Mutations in a minibinder against a gamma carbonic anhydrase family protein

The surface that this binder covers on its target, a gamma carbonic anhydrase family protein, is mostly one side of a helical stretch near the C terminus, along with a little of the neighboring loops. Valine, methionine and alanine side chains cluster toward one end, and the residues farther along are more often polar or charged. All structures here are computed rather than measured, and so is each effect, which reflects how a prediction rates the interface.

The target sequence: MAVYSLGEHHPTLEKETWVAPNAAVIGKVKMEQGSSVWFSATLRGDNELIHVGKDSNIQDGCVVHTDIGFPVNIGQRVTVGHKVMLHGCQIGDDTLVGIGSTILNGAKIGKGCLIGAHSLVLENTEIPDGSLVLGSPAKVVKEVSAVMREAMKSGPLTYKHKAMEFEKDLKEVKD

The starting design, a minibinder of 67 residues: GEREEVRRLMRRVARLLVGDDPERAEEAARELMREADEYFPDEETREFARNFLMGEVRRLEEERRRR

The binder's first helix runs along the target from H161 to V147. Its second helix brings L32 and Y39 to the area around the target's M148, and the loop that follows reaches the target's T158, Y159 and K162. Each candidate is made from the best design so far, the incumbent, and compared with it.

The first candidate carries E2R, near the start of the first helix, where the glutamate rests against the target's H161. The modelled interaction gets much weaker, and the binder has no reliable placement. A positive charge may be unwelcome so near the target's H161 and K162.

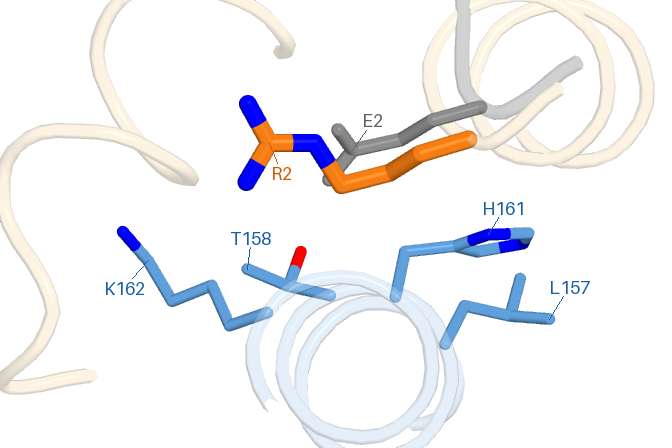
E2R, with the old side chain in gray, the new one in orange and target residues L157, T158, H161 and K162 in blue. Throughout, dashed lines are the polar contacts of just the one model drawn; only those that persist from model to model count as bonds in the text.

Y39G changes a tyrosine in the second helix that lies against the target's L96, M148 and M152 while its backbone hydrogen bonds to S154, G155 and T158. The mutation is predicted to be strongly deleterious. No dependable pose emerges, probably because glycine leaves the nonpolar patch uncovered and may also loosen the helix.

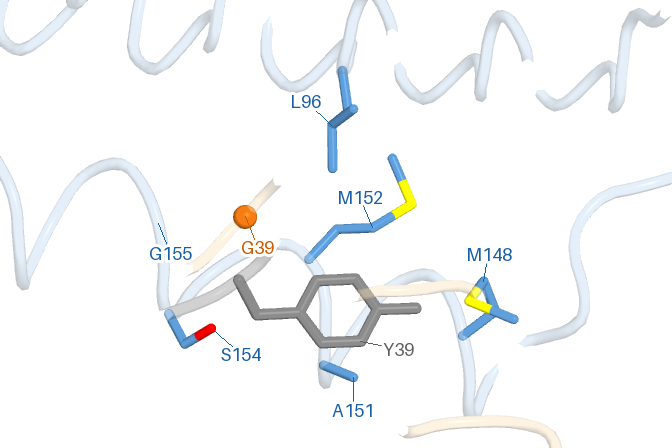
Y39G among target residues L96, M148, A151, M152, S154 and G155.

In the binder's loop, F40E replaces a ring that touches the target's S154 and T158. This candidate comes out far behind in the prediction, with its position on the target uncertain. Although both target residues bear hydroxyls, a carboxylate may be too costly to withdraw from water here.

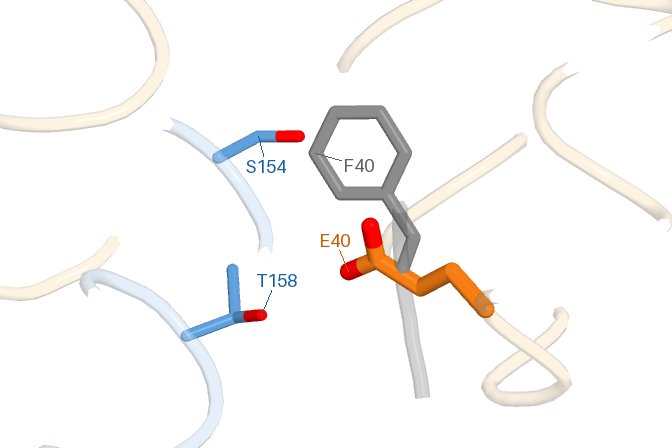
F40E, laid onto the earlier design's pose, beside target residues S154 and T158.

Toward the far end of the first helix, L16F alters a leucine in contact with the target's V147 and E150. The change is computed to be highly unfavorable. There is no trustworthy pose to inspect, but the rigid ring may be too bulky for the leucine's place.

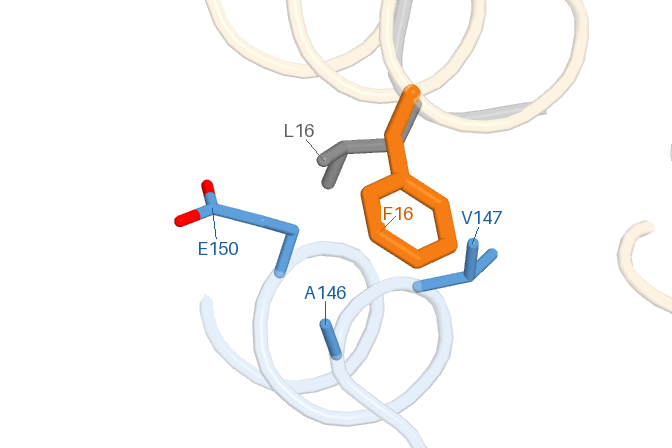
L16F, superimposed on the earlier design's pose, with target residues A146, V147 and E150.

L17F makes the same substitution next door, where the leucine touches only the target's V147. The modelled interaction weakens sharply, and the docking is again uncertain. Since both side chains are nonpolar, size or shape is the likelier cause.

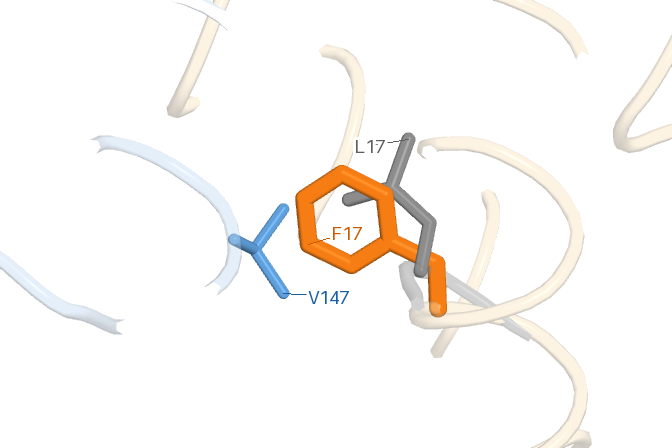
L17F next to the target's V147.

With the starting design still the incumbent, E2F returns to the glutamate beside the target's H161. The mutation is predicted to be beneficial and is carried forward. The phenylalanine keeps contact with H161 and also reaches L157 and T158. Covering the nonpolar parts of these residues seems to outweigh two losses at T158, which gives up its hydrogen bond with the backbone of the binder's Y39 and its contact with the binder's F40.

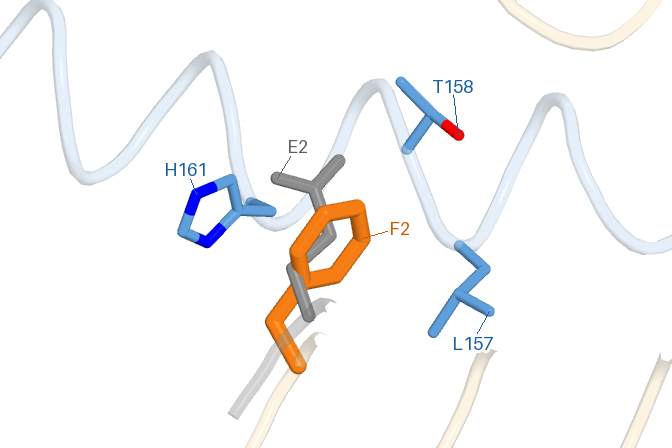
E2F with target residues L157, T158 and H161.

On this new incumbent, L16E puts a charge in place of the leucine that meets the target's V147 and E150. The candidate falls behind in the prediction. The glutamate still touches V147 but not E150, whose like charge may repel it. Gains elsewhere do not compensate: the binder's R12 settles against E150, and its E38 touches the target's I99 and hydrogen bonds to that residue's backbone.

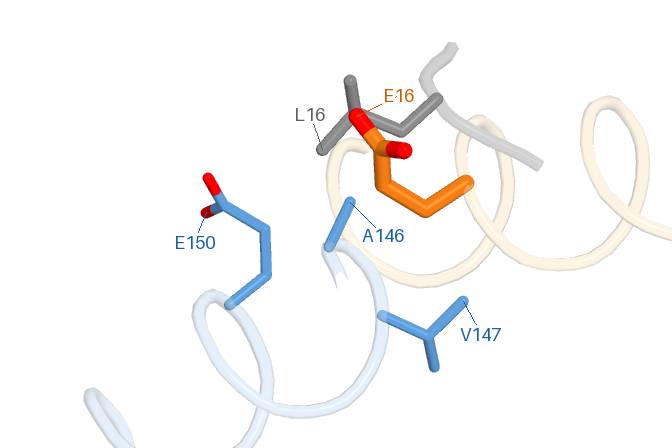
L16E near target residues A146, V147 and E150.

F2L exchanges the ring spanning the target's L157, T158 and H161 for a smaller nonpolar side chain. The predicted effect is about neutral, so F2 stays. Leucine touches only H161, while the binder's E5 gains a hydrogen bond to the same histidine. That bond may offset the lost packing, and an aromatic ring appears not to be essential.

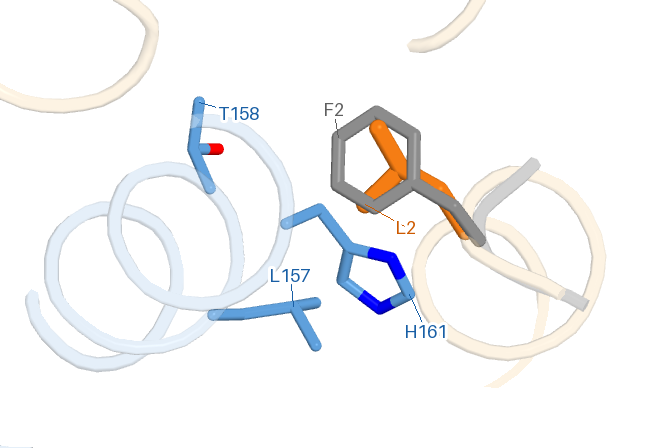
F2L alongside target residues L157, T158 and H161.

P41A changes the loop proline that sits against the target's T158 and Y159. The modelled interaction gets much stronger, and this candidate becomes the incumbent. Alanine retains both contacts, adds the target's K162 and forms a hydrogen bond from its own backbone to T158. The binder's F40 also regains contact with T158. Unlike proline, alanine has a backbone NH to donate and no ring restricting its conformation, which plausibly lets the loop seat itself better.

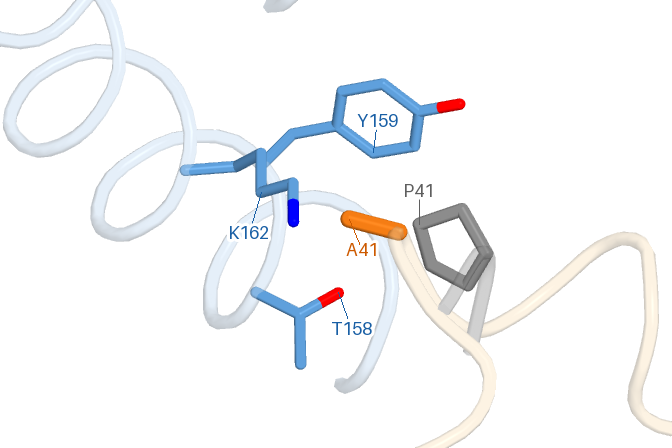
P41A with target residues T158, Y159 and K162.

With A41 in place, F2E restores the original glutamate where the ring covers the target's L157, T158 and H161. The reversion is computed to be very unfavorable, leaving no well-defined pose. The altered loop apparently does not remove the value of a nonpolar residue at position 2.

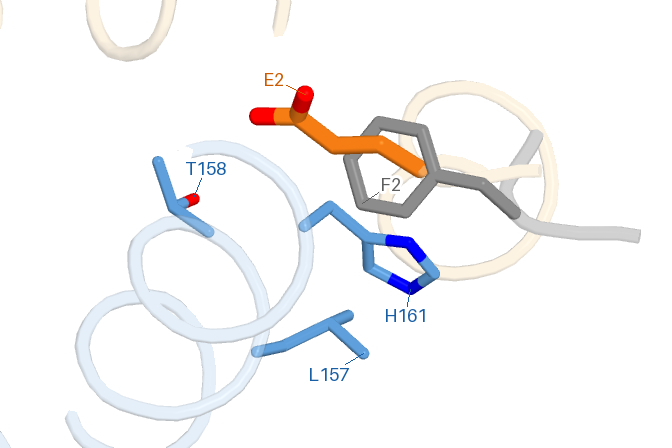
F2E beside target residues L157, T158 and H161.

F2S replaces the same ring, with the same contacts, by a small uncharged polar residue. It comes out well behind the incumbent in the prediction, and the binder cannot be placed with confidence. Serine probably offers too little surface to cover the patch, which suggests that avoiding charge is not enough.

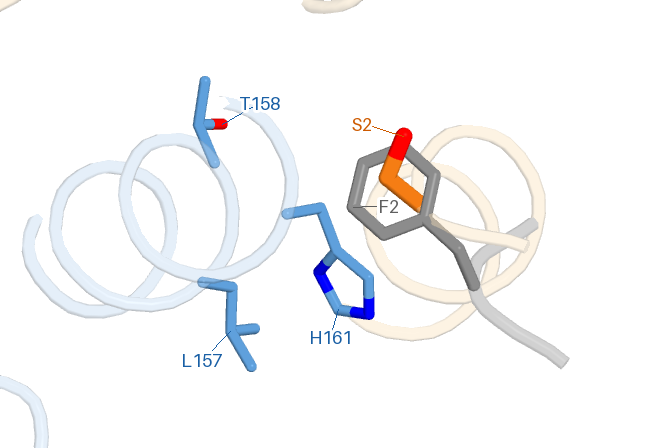
F2S and target residues L157, T158 and H161.

F2D puts a short acidic side chain where phenylalanine meets those three target residues. The modelled interaction is far weaker, with no settled arrangement of the two chains. Aspartate combines short reach with a strongly hydrated charge, both likely drawbacks on this patch.

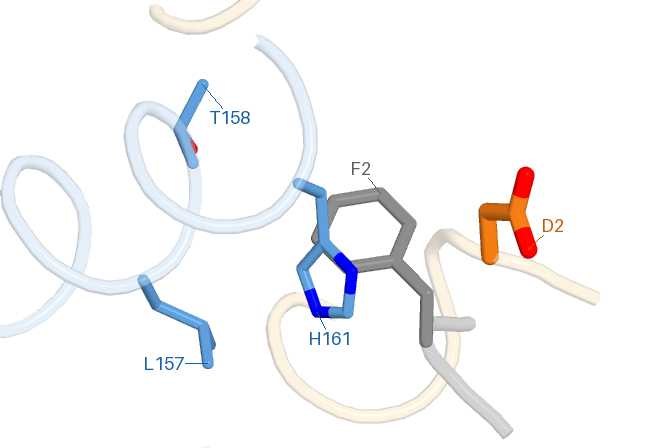
F2D near target residues L157, T158 and H161.

Y39F removes the hydroxyl from the tyrosine that lies on the target's L96, M148 and M152 and shares a backbone hydrogen bond with G155. The mutation is computed to be favorable and joins F2 and A41 in the incumbent. The bond to G155 is lost, but the ring keeps its packing partners and adds the target's A151, while the binder's E35 comes into contact with M148. Taken with the glycine result, this suggests that the patch needs the ring and suits it better without a polar tip.

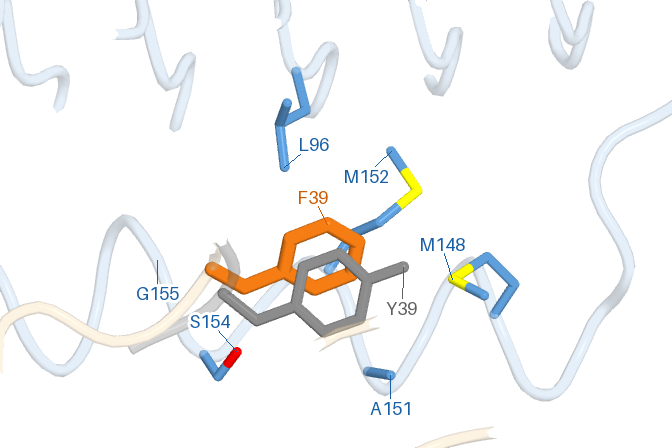
Y39F amid target residues L96, M148, A151, M152, S154 and G155.

F40N introduces an amide in place of the adjacent ring, which rests on the target's S154 and T158. This is predicted to be highly deleterious. Asparagine only grazes the target's S154, G155 and Y159, and the binder's F39 loses contact with M148, A151 and M152. F40 may therefore help hold its neighbor in position, a role that neither asparagine nor glutamate seems able to fill.

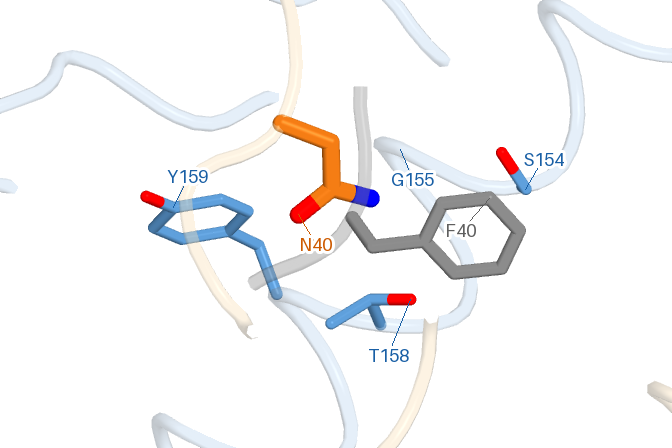
F40N with target residues S154, G155, T158 and Y159.

In the middle of the first helix, L9W enlarges a leucine that lies against the target's K153 and S154. The prediction puts this candidate far behind and yields no reliable pose. The indole may simply be too large to fit between the helices.

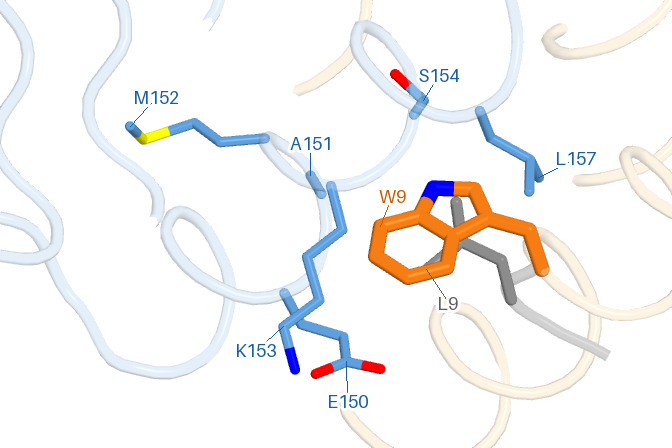
L9W beside target residues E150 through S154 and L157.

A41V adds branching to the alanine that touches the target's T158, Y159 and K162 and bonds through its backbone to T158. The modelled interaction becomes much weaker. Valine nevertheless preserves all these contacts. Elsewhere the binder's E38 meets the target's I99 and its F39 recovers the backbone bond with G155, while its F2 loses the target's L157. The extra bulk may shift the binder, but the contacts do not explain so large an effect.

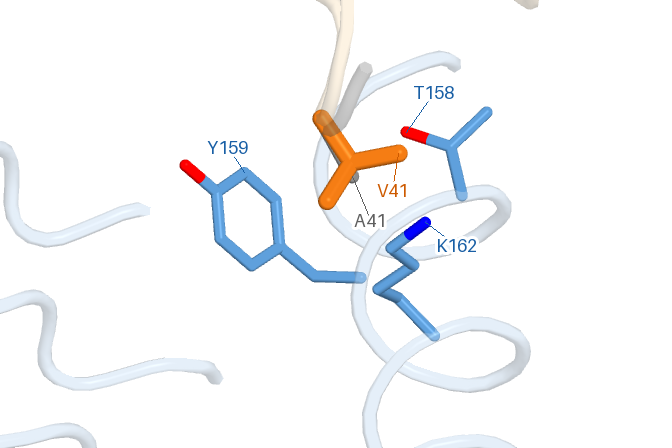
A41V with target residues T158, Y159 and K162.

F2R places a long, positive side chain where the ring lies across the target's L157, T158 and H161. The mutation is computed to be strongly unfavorable, and the binder's placement is unresolved. As with the first arginine candidate, charge near the target's K162 may be a liability, here added to the loss of nonpolar cover.

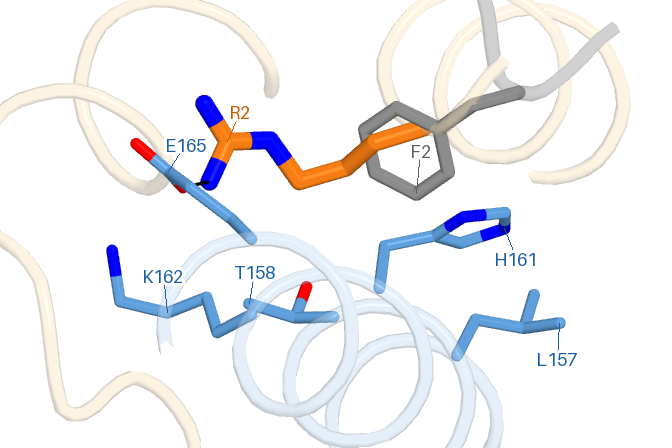
F2R near target residues L157, T158, H161, K162 and E165.

A41S adds a hydroxyl to the alanine set against the target's T158, Y159 and K162. The candidate trails the incumbent by a wide margin in the prediction. Serine keeps alanine's contacts and even adds a hydrogen bond to the backbone of T158, although the binder's E35 loses the target's M148. The contacts alone do not account for the result, and one possibility is that the new bond fails to repay the cost of taking the hydroxyl out of water.

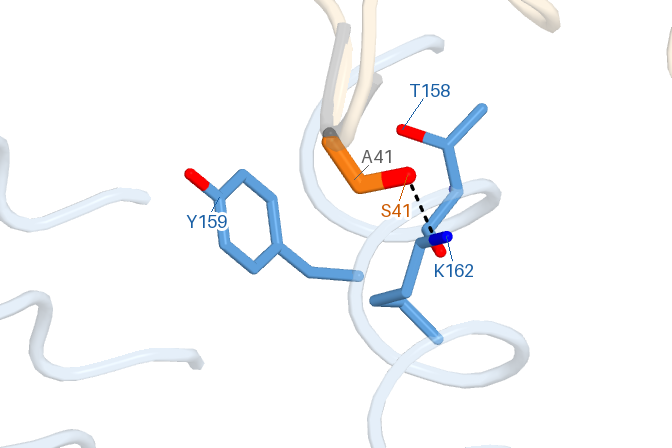
A41S beside target residues T158, Y159 and K162.

The best design overall carries E2F, Y39F and P41A. It comes out far ahead of the starting design in the prediction, and its interface is modelled with confidence.

Its sequence: GFREEVRRLMRRVARLLVGDDPERAEEAARELMREADEFFADEETREFARNFLMGEVRRLEEERRRR

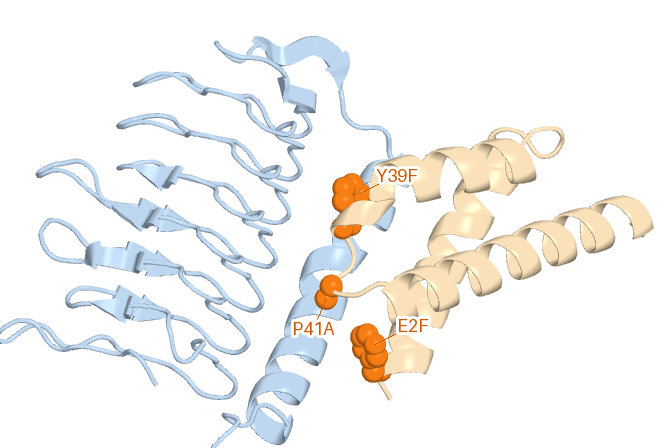
The whole final complex, with the target in pale blue, the binder in pale orange and the side chains that differ from the start as orange spheres.

The predictions favor a binder with nonpolar cover at both ends of this site. At binder position 2, phenylalanine spans the target's L157, T158 and H161, and leucine does about as well in the one setting tried. At position 39, phenylalanine is preferred to tyrosine on the patch formed by the target's L96, M148, A151 and M152. In the loop, the favored pair is phenylalanine at 40, against the target's S154 and T158, and alanine at 41, small and nonpolar with a backbone free to bond to T158. The binder's leucines at 9, 16 and 17 fare better than every replacement tried. Its R12 and D42 form salt bridges with the target's E150 and K162, respectively, though no mutation tests their worth.

The predictions disfavor charged or small polar residues at binder position 2, glycine at 39, polar substitutes for the ring at 40, and proline, valine or serine at 41. They also argue against larger aromatic side chains at 9, 16 and 17, and against an acidic residue at 16 beside the target's E150. On this surface, they generally reward a nonpolar side chain of fitting size more than added bulk or an extra side-chain hydrogen bond.